# Side-chain replacements in a nanobody against Gem-associated protein 7-like

The target was Gem-associated protein 7-like isoform X2 from Diaphorina citri, or possibly one domain of it: MDVDRTSSRSDEEIAAEMREKFLKTMSSLSGQPCTINMFERTVVTAEFQGTNSDLTEFYVRNLKTPIGTFHEHALLRVDDIVDIEI

The starting binder was a 113-residue nanobody: QVQLVESGGGLVQPGRSLRLSCAASGYDIFLRLVAWYRQAPGKQRELVASIILLDRTNYADSVKGRFTISRDNGKNTVYLQMNSLKPEDTAVYYCNVRGDEYWGQGTQVTVSS

Predicted starting complex, target first:
């Protein structure tokens, strides 16, 4: 049975849709603290500000670490991030 | 707080395929670490595959190249495609979100001649 190629989405289209949904979701949470779980059991809280076009760096405000360190502005490498809790 | 429901298990012959589903309700799992685990009788639960932010994936060595984890964010569902199944894959399969202490009933996968 033939695959309907006109209804199939390419990997590029799927990736673009995921990126768009991510940006939309994060923009809706601007100004609210999120919990950012990073590799090596590092957990921080911060407010999302933006990202570069490749989604490799996240700009955040009011970064707080578990030991109480505070940074008004910070750049996080996306490769270090596991997930985000809202 | 998260309710995850596993489905898609069954009895299959070695070399066949199954696709498991993990449907979430109660909140959006899009930004979260979701993982599949499995547990055979009398054994500890072990990590099989995980999917993290921006759909980056990781696999146990025993399943790499045979199993694929994926996520459909429109359906709030994570999948585990299991190809080239072996008797050693026989287990109850569970999905779980990072930090969630609750486990569902899971879905049984049995690979037997």
């Amino acid at each position: 049975m033939d695959v309907d190629r006109t209804s199939s989405r390419s990997d590029e289209e799927i990736a673009a849709e995921m990126r768009e949904k991510f940006l939309k979701t994060m923009s809706s949470l601007s100004g609210q603290p999120c919990t950012i779980n990073m590799f090596e059991r590092t957990v921080v809280t911060a407010e999302f500000q933006g990202t570069n076009s490749d989604l490799t760096e996240f700009y955040v405000r009011n970064l707080k670490t578990p030991i109480g360190t505070f940074h008004e502005h910070a750049l996080l490498r996306v490769d270090d991030i596991v997930d985000i809790e809202i | 707080q998260v309710q995850l429901v596993e489905s898609g298990g069954g009895l299959v012959q070695p070399g066949r395929s199954l696709r498991l589903s993990c449907a979430a309700s109660g909140y959006d799992i899009f930004l979260r670490l979701v993982a599949w685990y499995r547990q055979a009788p009398g054994k500890q639960r072990e990590l099989v595959a995980s999917i993290i932010l921006l759909d980056r994936t990781n696999y146990a060595d025993s399943v790499k190249g045979r199993f694929t984890i994926s996520r459909d964010n429109g359906k709030n569902t994570v999948y585990l495609q299991m190809n080239s199944l072996k008797p050693e894959d026989t287990a109850v399969y569970y999905c779980n979100v990072r930090g969630d202490e609750y486990w569902g009933q899971g879905t049984q996968v049995t690979v037997s001649s």

The target site combined a largely hydrophobic helical surface, including M18, F22 and M26, with strand residues such as F39, V82 and I84, beside the acidic D83 and E85. The nanobody approached mainly through its CDR1 and CDR2 loops.

Every structure and binding effect described here was predicted by computation rather than measured. Residues are numbered sequentially along each chain, not by an antibody scheme. Each trial was compared with the parent sequence, the best design up to that point.

## Trial 1: I52→L, L54→M and R98→V

With I52→L and L54→M in CDR2 and R98→V in CDR3, predicted affinity fell sharply. In the parent sequence, I52 had met target F39 and V82, L54 had met target M18, F22 and L55, and R98 had touched target N37. The variant could not be placed reliably, so contacts did not reveal which replacement was responsible.

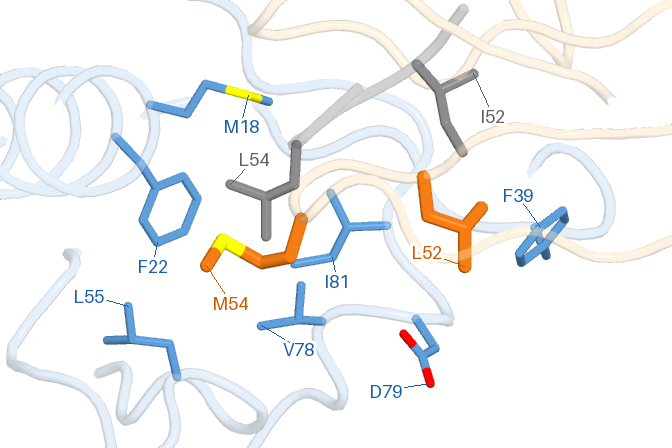
Binder L54→M and I52→L near target M18, F22 and F39, with old side chains gray, new ones orange and target residues blue. Only one of the repeated predictions is pictured each time, with dashes for its possible hydrogen bonds; only those that persist from model to model count as bonds in the text.

## Trial 2: F30→G

The CDR1 replacement F30→G gave a much poorer predicted binder. The phenyl ring had rested against target M18, K21 and F22, whereas glycine made no lasting contact, and binder L54 also lost target M18. Removing the ring probably uncovered hydrophobic surface and loosened the loop.

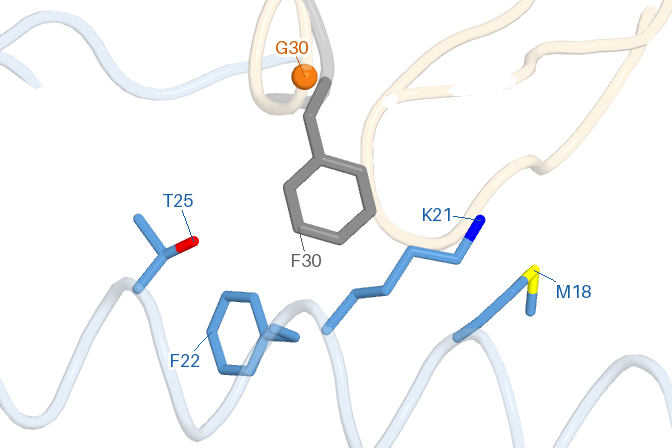
Binder F30→G beside target M18, K21, F22 and T25.

## Trial 3: D28→S

D28→S, also in CDR1, was predicted to be harmful. Aspartate had only grazed target K21, and serine had no consistent partner. So slight a contact explained little, although attraction between the acid and the lysine may have contributed.

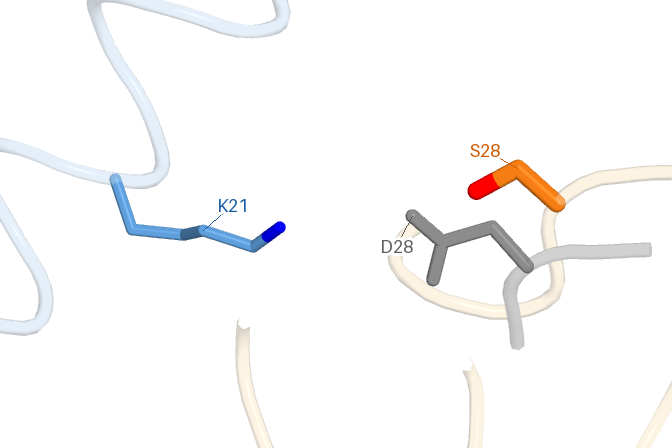
Binder D28→S beside target K21.

## Trial 4: L31→N, L53→M and L54→Y

Combining L31→N in CDR1 with L53→M and L54→Y in CDR2 left predicted affinity far lower. The leucines had covered much of the target's hydrophobic surface, including F22, F58 and I84, and no dependable arrangement emerged without them. Polar asparagine or bulky tyrosine may have fitted badly, but the effects were not separated.

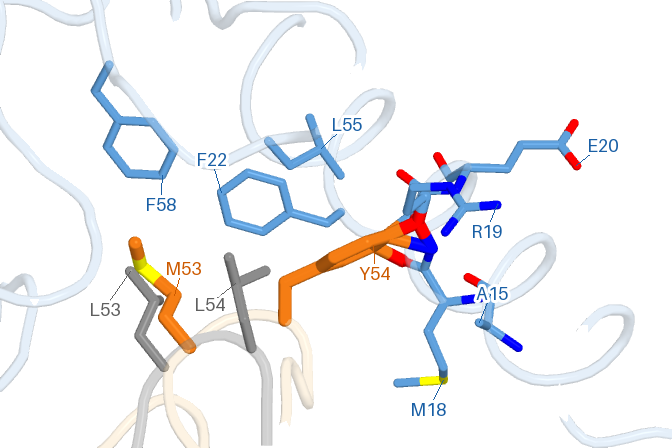
Binder L53→M and L54→Y near target M18, F22, L55 and F58.

## Trial 5: I52→L

When I52→L was made alone, predicted affinity rose, and the replacement entered the parent sequence. Leucine stayed against target F39. Binder R98 gained a hydrogen bond to target N37, while binder R56 lost its salt bridge to target D79. Moving the side-chain branch outward may have eased the fit, although these mixed changes gave no clear explanation. The loss in trial 1 therefore probably involved the accompanying replacements.

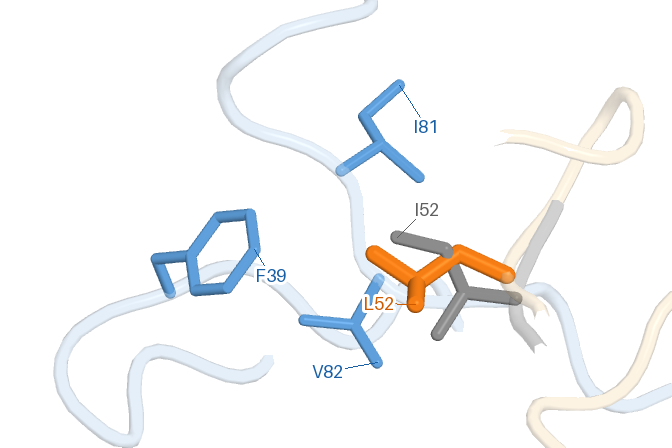
Binder I52→L beside target F39, I81 and V82.

## Trial 6: L33→R

L33→R in CDR1 produced a better predicted binder and was carried forward. Like leucine, arginine lay against target V82 and D83, with a backbone hydrogen bond to D83. Elsewhere, binder R98 lost its hold on target N37. No new contact at position 33 explained the gain, but a positive charge plausibly suited the acidic strand.

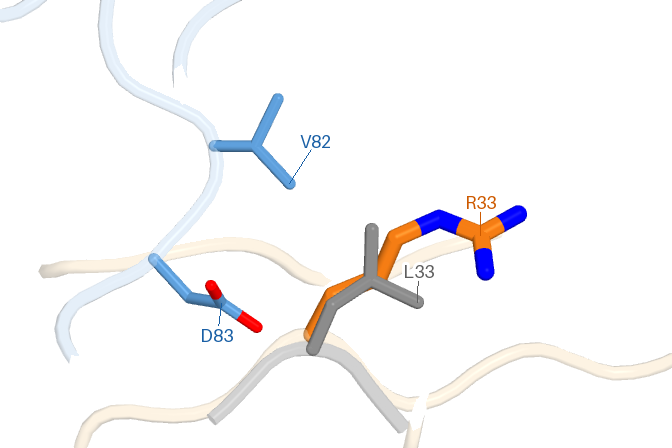
Binder L33→R beside target V82 and D83.

## Trial 7: L52→S

Predicted affinity fell steeply with L52→S. In the parent sequence, leucine now touched both F39 and V82 of the target; serine merely brushed target V78 and D79. The nanobody shifted, and its R33 lost target D83. A small polar group apparently could not stand in for this hydrophobic support.

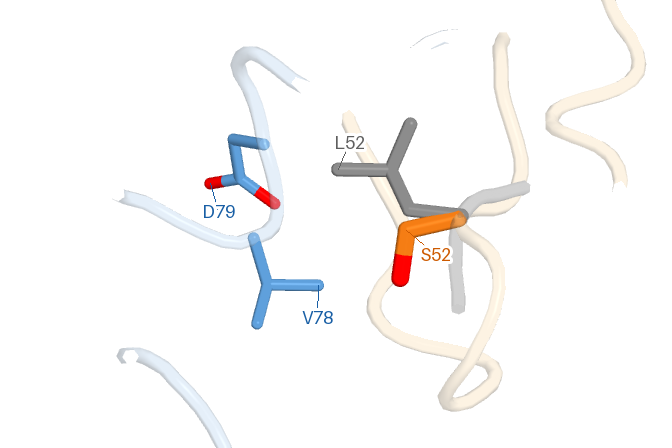
Binder L52→S near target V78 and D79, with the old binder superimposed on the new pose.

## Trial 8: R98→S

R98→S in CDR3 was predicted to be harmless, but brought no gain and was not retained. Arginine had by now formed a salt bridge with target E85, whereas serine made no regular contact. The bridge seemed dispensable, perhaps because binder R32 also paired with that glutamate.

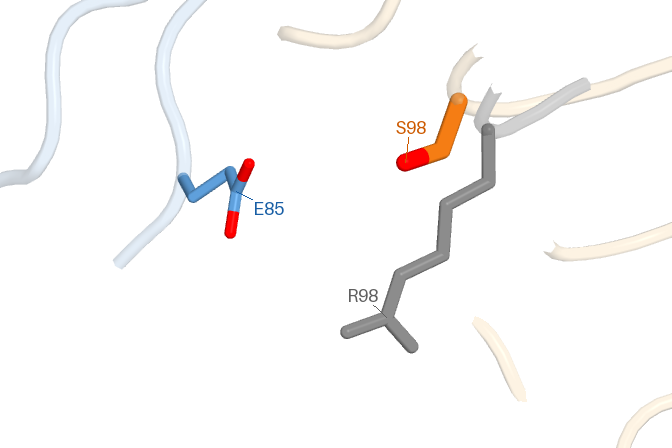
Binder R98→S beside target E85.

## Trial 9: D55→Y, N58→R and R98→G

Together, D55→Y and N58→R in CDR2 and R98→G in CDR3 were predicted to be helpful, and all joined the parent sequence. Tyrosine lay against target I14 and M18, where aspartate had only skimmed M18. Binder R58 reached target F39, whereas asparagine had lacked a stable partner. Glycine gave up the bridge to target E85, and binder E101 came near that like charge. The added packing may have outweighed any repulsion, but this trial could credit no single replacement.

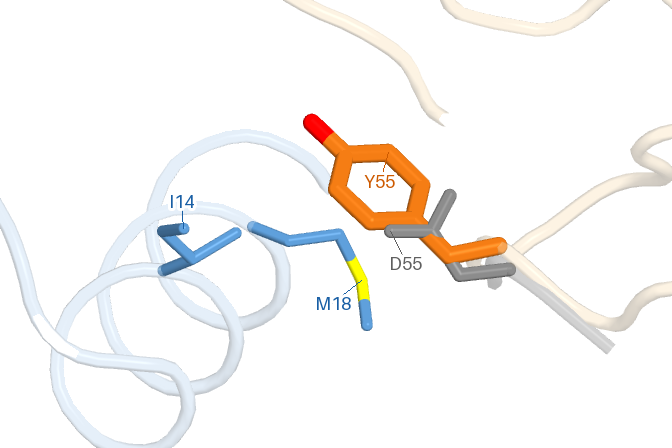
Binder D55→Y beside target I14 and M18.

## Trial 10: Y55→D

The reversal Y55→D left predicted affinity about the same, and tyrosine stayed. Aspartate gave up target I14 and scarcely reached M18, so the ring's contacts evidently added little. This suggested that the preceding gain came from binder R58, G98 or both.

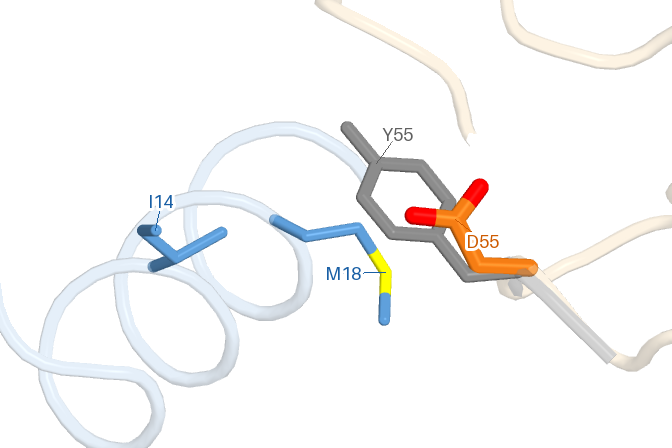
Binder Y55→D beside target I14 and M18.

## Trial 11: L53→I, L54→I and R56→W

The CDR2 replacements L53→I, L54→I and R56→W made a far poorer predicted binder. Both isoleucines lost target F58, and position 53 lost its backbone hydrogen bond with target V82. Arginine's hydrogen bonds to the backbone of target V78 and I81 gave way to broad tryptophan contacts, including target F22, L55 and F58. The nanobody shifted, suggesting that the large ring found room at the expense of the original fit, although the isoleucines could also have been responsible.

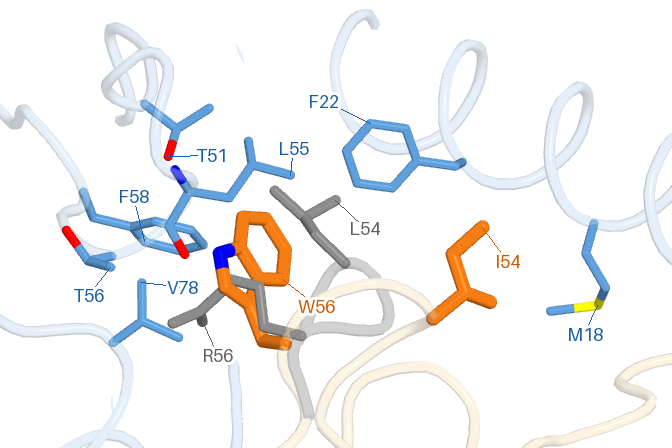
Binder R56→W and L54→I near target F22, L55, F58 and V78, with the old binder superimposed on the new pose.

## Trial 12: F30→I, L53→M and R56→P

Predicted affinity was much lower after F30→I, L53→M and R56→P. The original residues had engaged the target's helix around F22 and its backbone at V78, I81 and V82; the variant's placement was too uncertain to assign contacts. Proline cannot donate arginine's hydrogen bonds, which offered one possible cause among several.

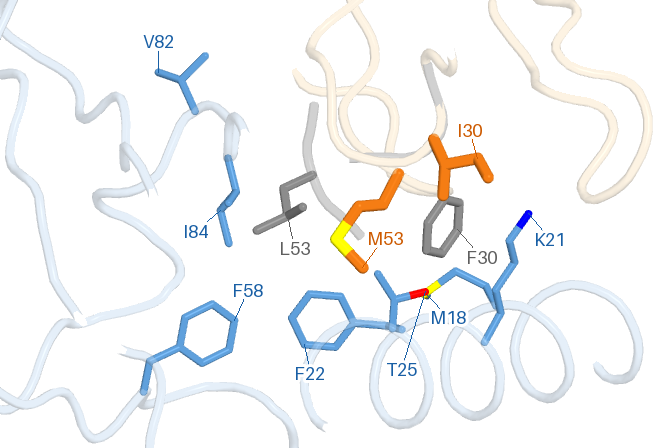
Binder L53→M and F30→I near target M18, F22, F58 and I84, with the variant superimposed on the earlier pose.

## Trial 13: R33→L

The reversal R33→L was predicted to be very harmful. Arginine had lain along target V82 and D83, but with leucine no reliable complex was obtained. Because leucine had made those same contacts in the starting design, the intervening replacements may have increased the dependence on arginine. The removal of positive charge at binder position 98 was one untested explanation.

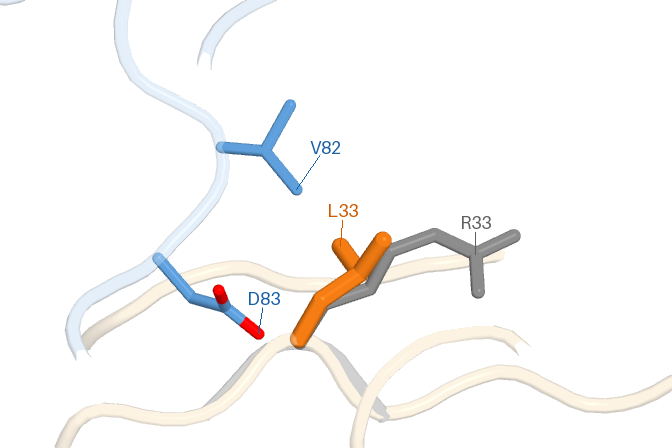
Binder R33→L near target V82 and D83, with the variant superimposed on the earlier pose.

## Trial 14: F30→A, L52→E and Y55→H

With F30→A, L52→E and Y55→H, predicted affinity fell a long way. Alanine kept target K21 but lost M18 and F22, glutamate lost target F39, and histidine preserved tyrosine's contacts. A new salt bridge from binder D28 to target K21 did not compensate. Trials 2, 7 and 10 pointed to positions 30 and 52 as the likelier causes.

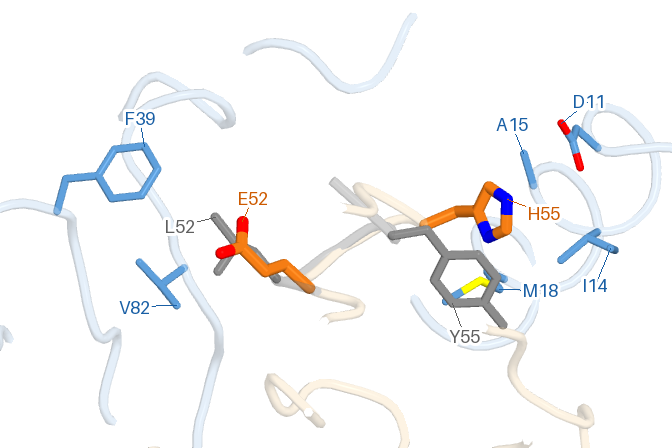
Binder Y55→H and L52→E near target I14, M18, F39 and V82.

## Trial 15: L31→Y

L31→Y in CDR1 yielded a much poorer predicted binder. Tyrosine kept most of leucine's contacts, including the backbone pairing with target I84, and added a hydrogen bond to target T25. However, it lost target M26, and binder L52 lost target V82. The larger, more polar side chain probably fitted this hydrophobic position less well.

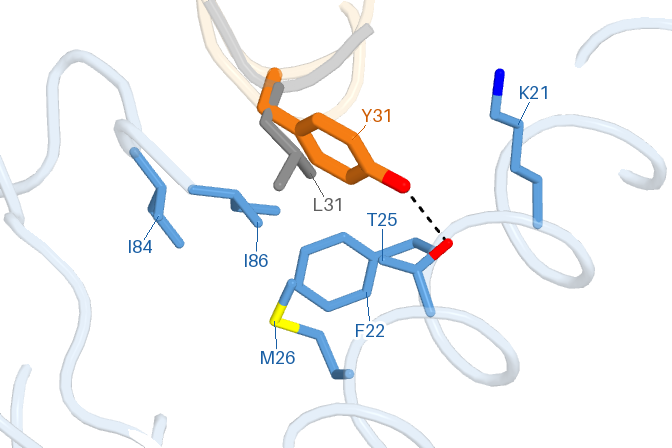
Binder L31→Y among target F22, T25, M26, I84 and I86.

## Trial 16: R56→S

After R56→S in CDR2, predicted affinity was far lower. Serine hardly reached target V78 and lacked arginine's hydrogen bonds to the target backbone. The nanobody moved, separating its F30 from target F22 and its L31 from target I84. The long arginine side chain thus appeared to help orient the whole interface.

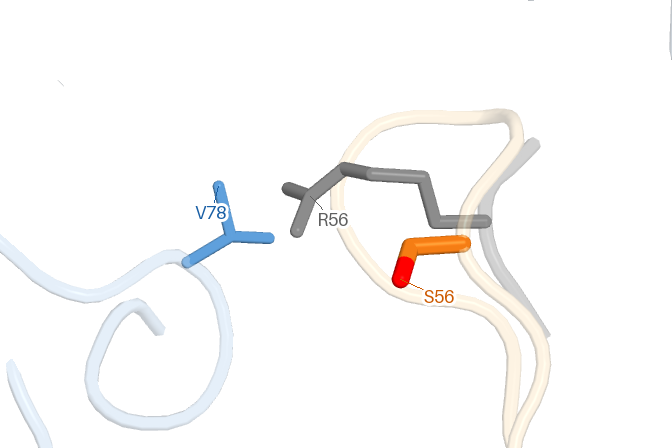
Binder R56→S near target V78, with the old binder superimposed on the new pose.

## The resulting design

The best design carried L33→R, I52→L, D55→Y, N58→R and R98→G. Its predicted affinity was far higher than that of the starting nanobody, and its interface was modelled with confidence.

Its sequence was: QVQLVESGGGLVQPGRSLRLSCAASGYDIFLRRVAWYRQAPGKQRELVASILLLYRTRYADSVKGRFTISRDNGKNTVYLQMNSLKPEDTAVYYCNVGGDEYWGQGTQVTVSS

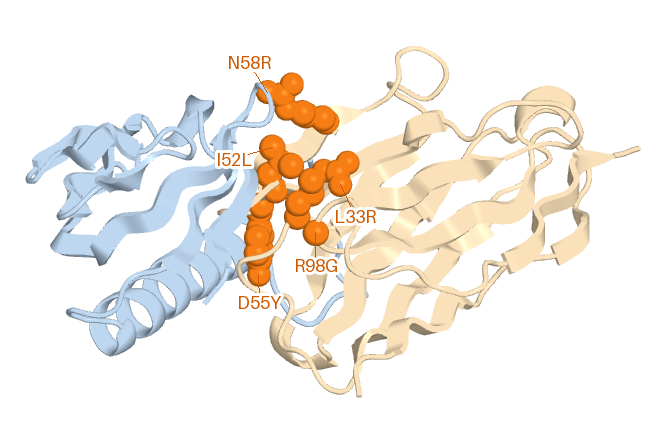
The final complex, with the target pale blue, the binder pale orange and side chains that differ from the start as orange spheres.

## What the target wants from a binder

The predictions favored a hydrophobic center of well-matched shape: aromatic F30 against target M18 and F22, aliphatic L31 between the target's helix and strand, and L52 against target F39. Binder L53 and L54 completed this surface, although they were replaced only in combinations. The backbones of binder L31 and L53 paired with target I84 and V82, respectively.

Around this center, the predictions favored arginine, with R56 reaching the target backbone and R33 beside target D83. Binder R32 bridged target D83 and E85 but was never varied, and R58 was never tested alone. Binder positions 55 and 98 tolerated change, while position 28 preferred aspartate to serine.

The predictions disfavored stripping the side chain from binder position 30, placing polar residues at 52, introducing tyrosine at 31, shortening R56 or returning R33 to leucine. Extra hydrogen bonds or salt bridges did not rescue predicted affinity when the central packing was disturbed.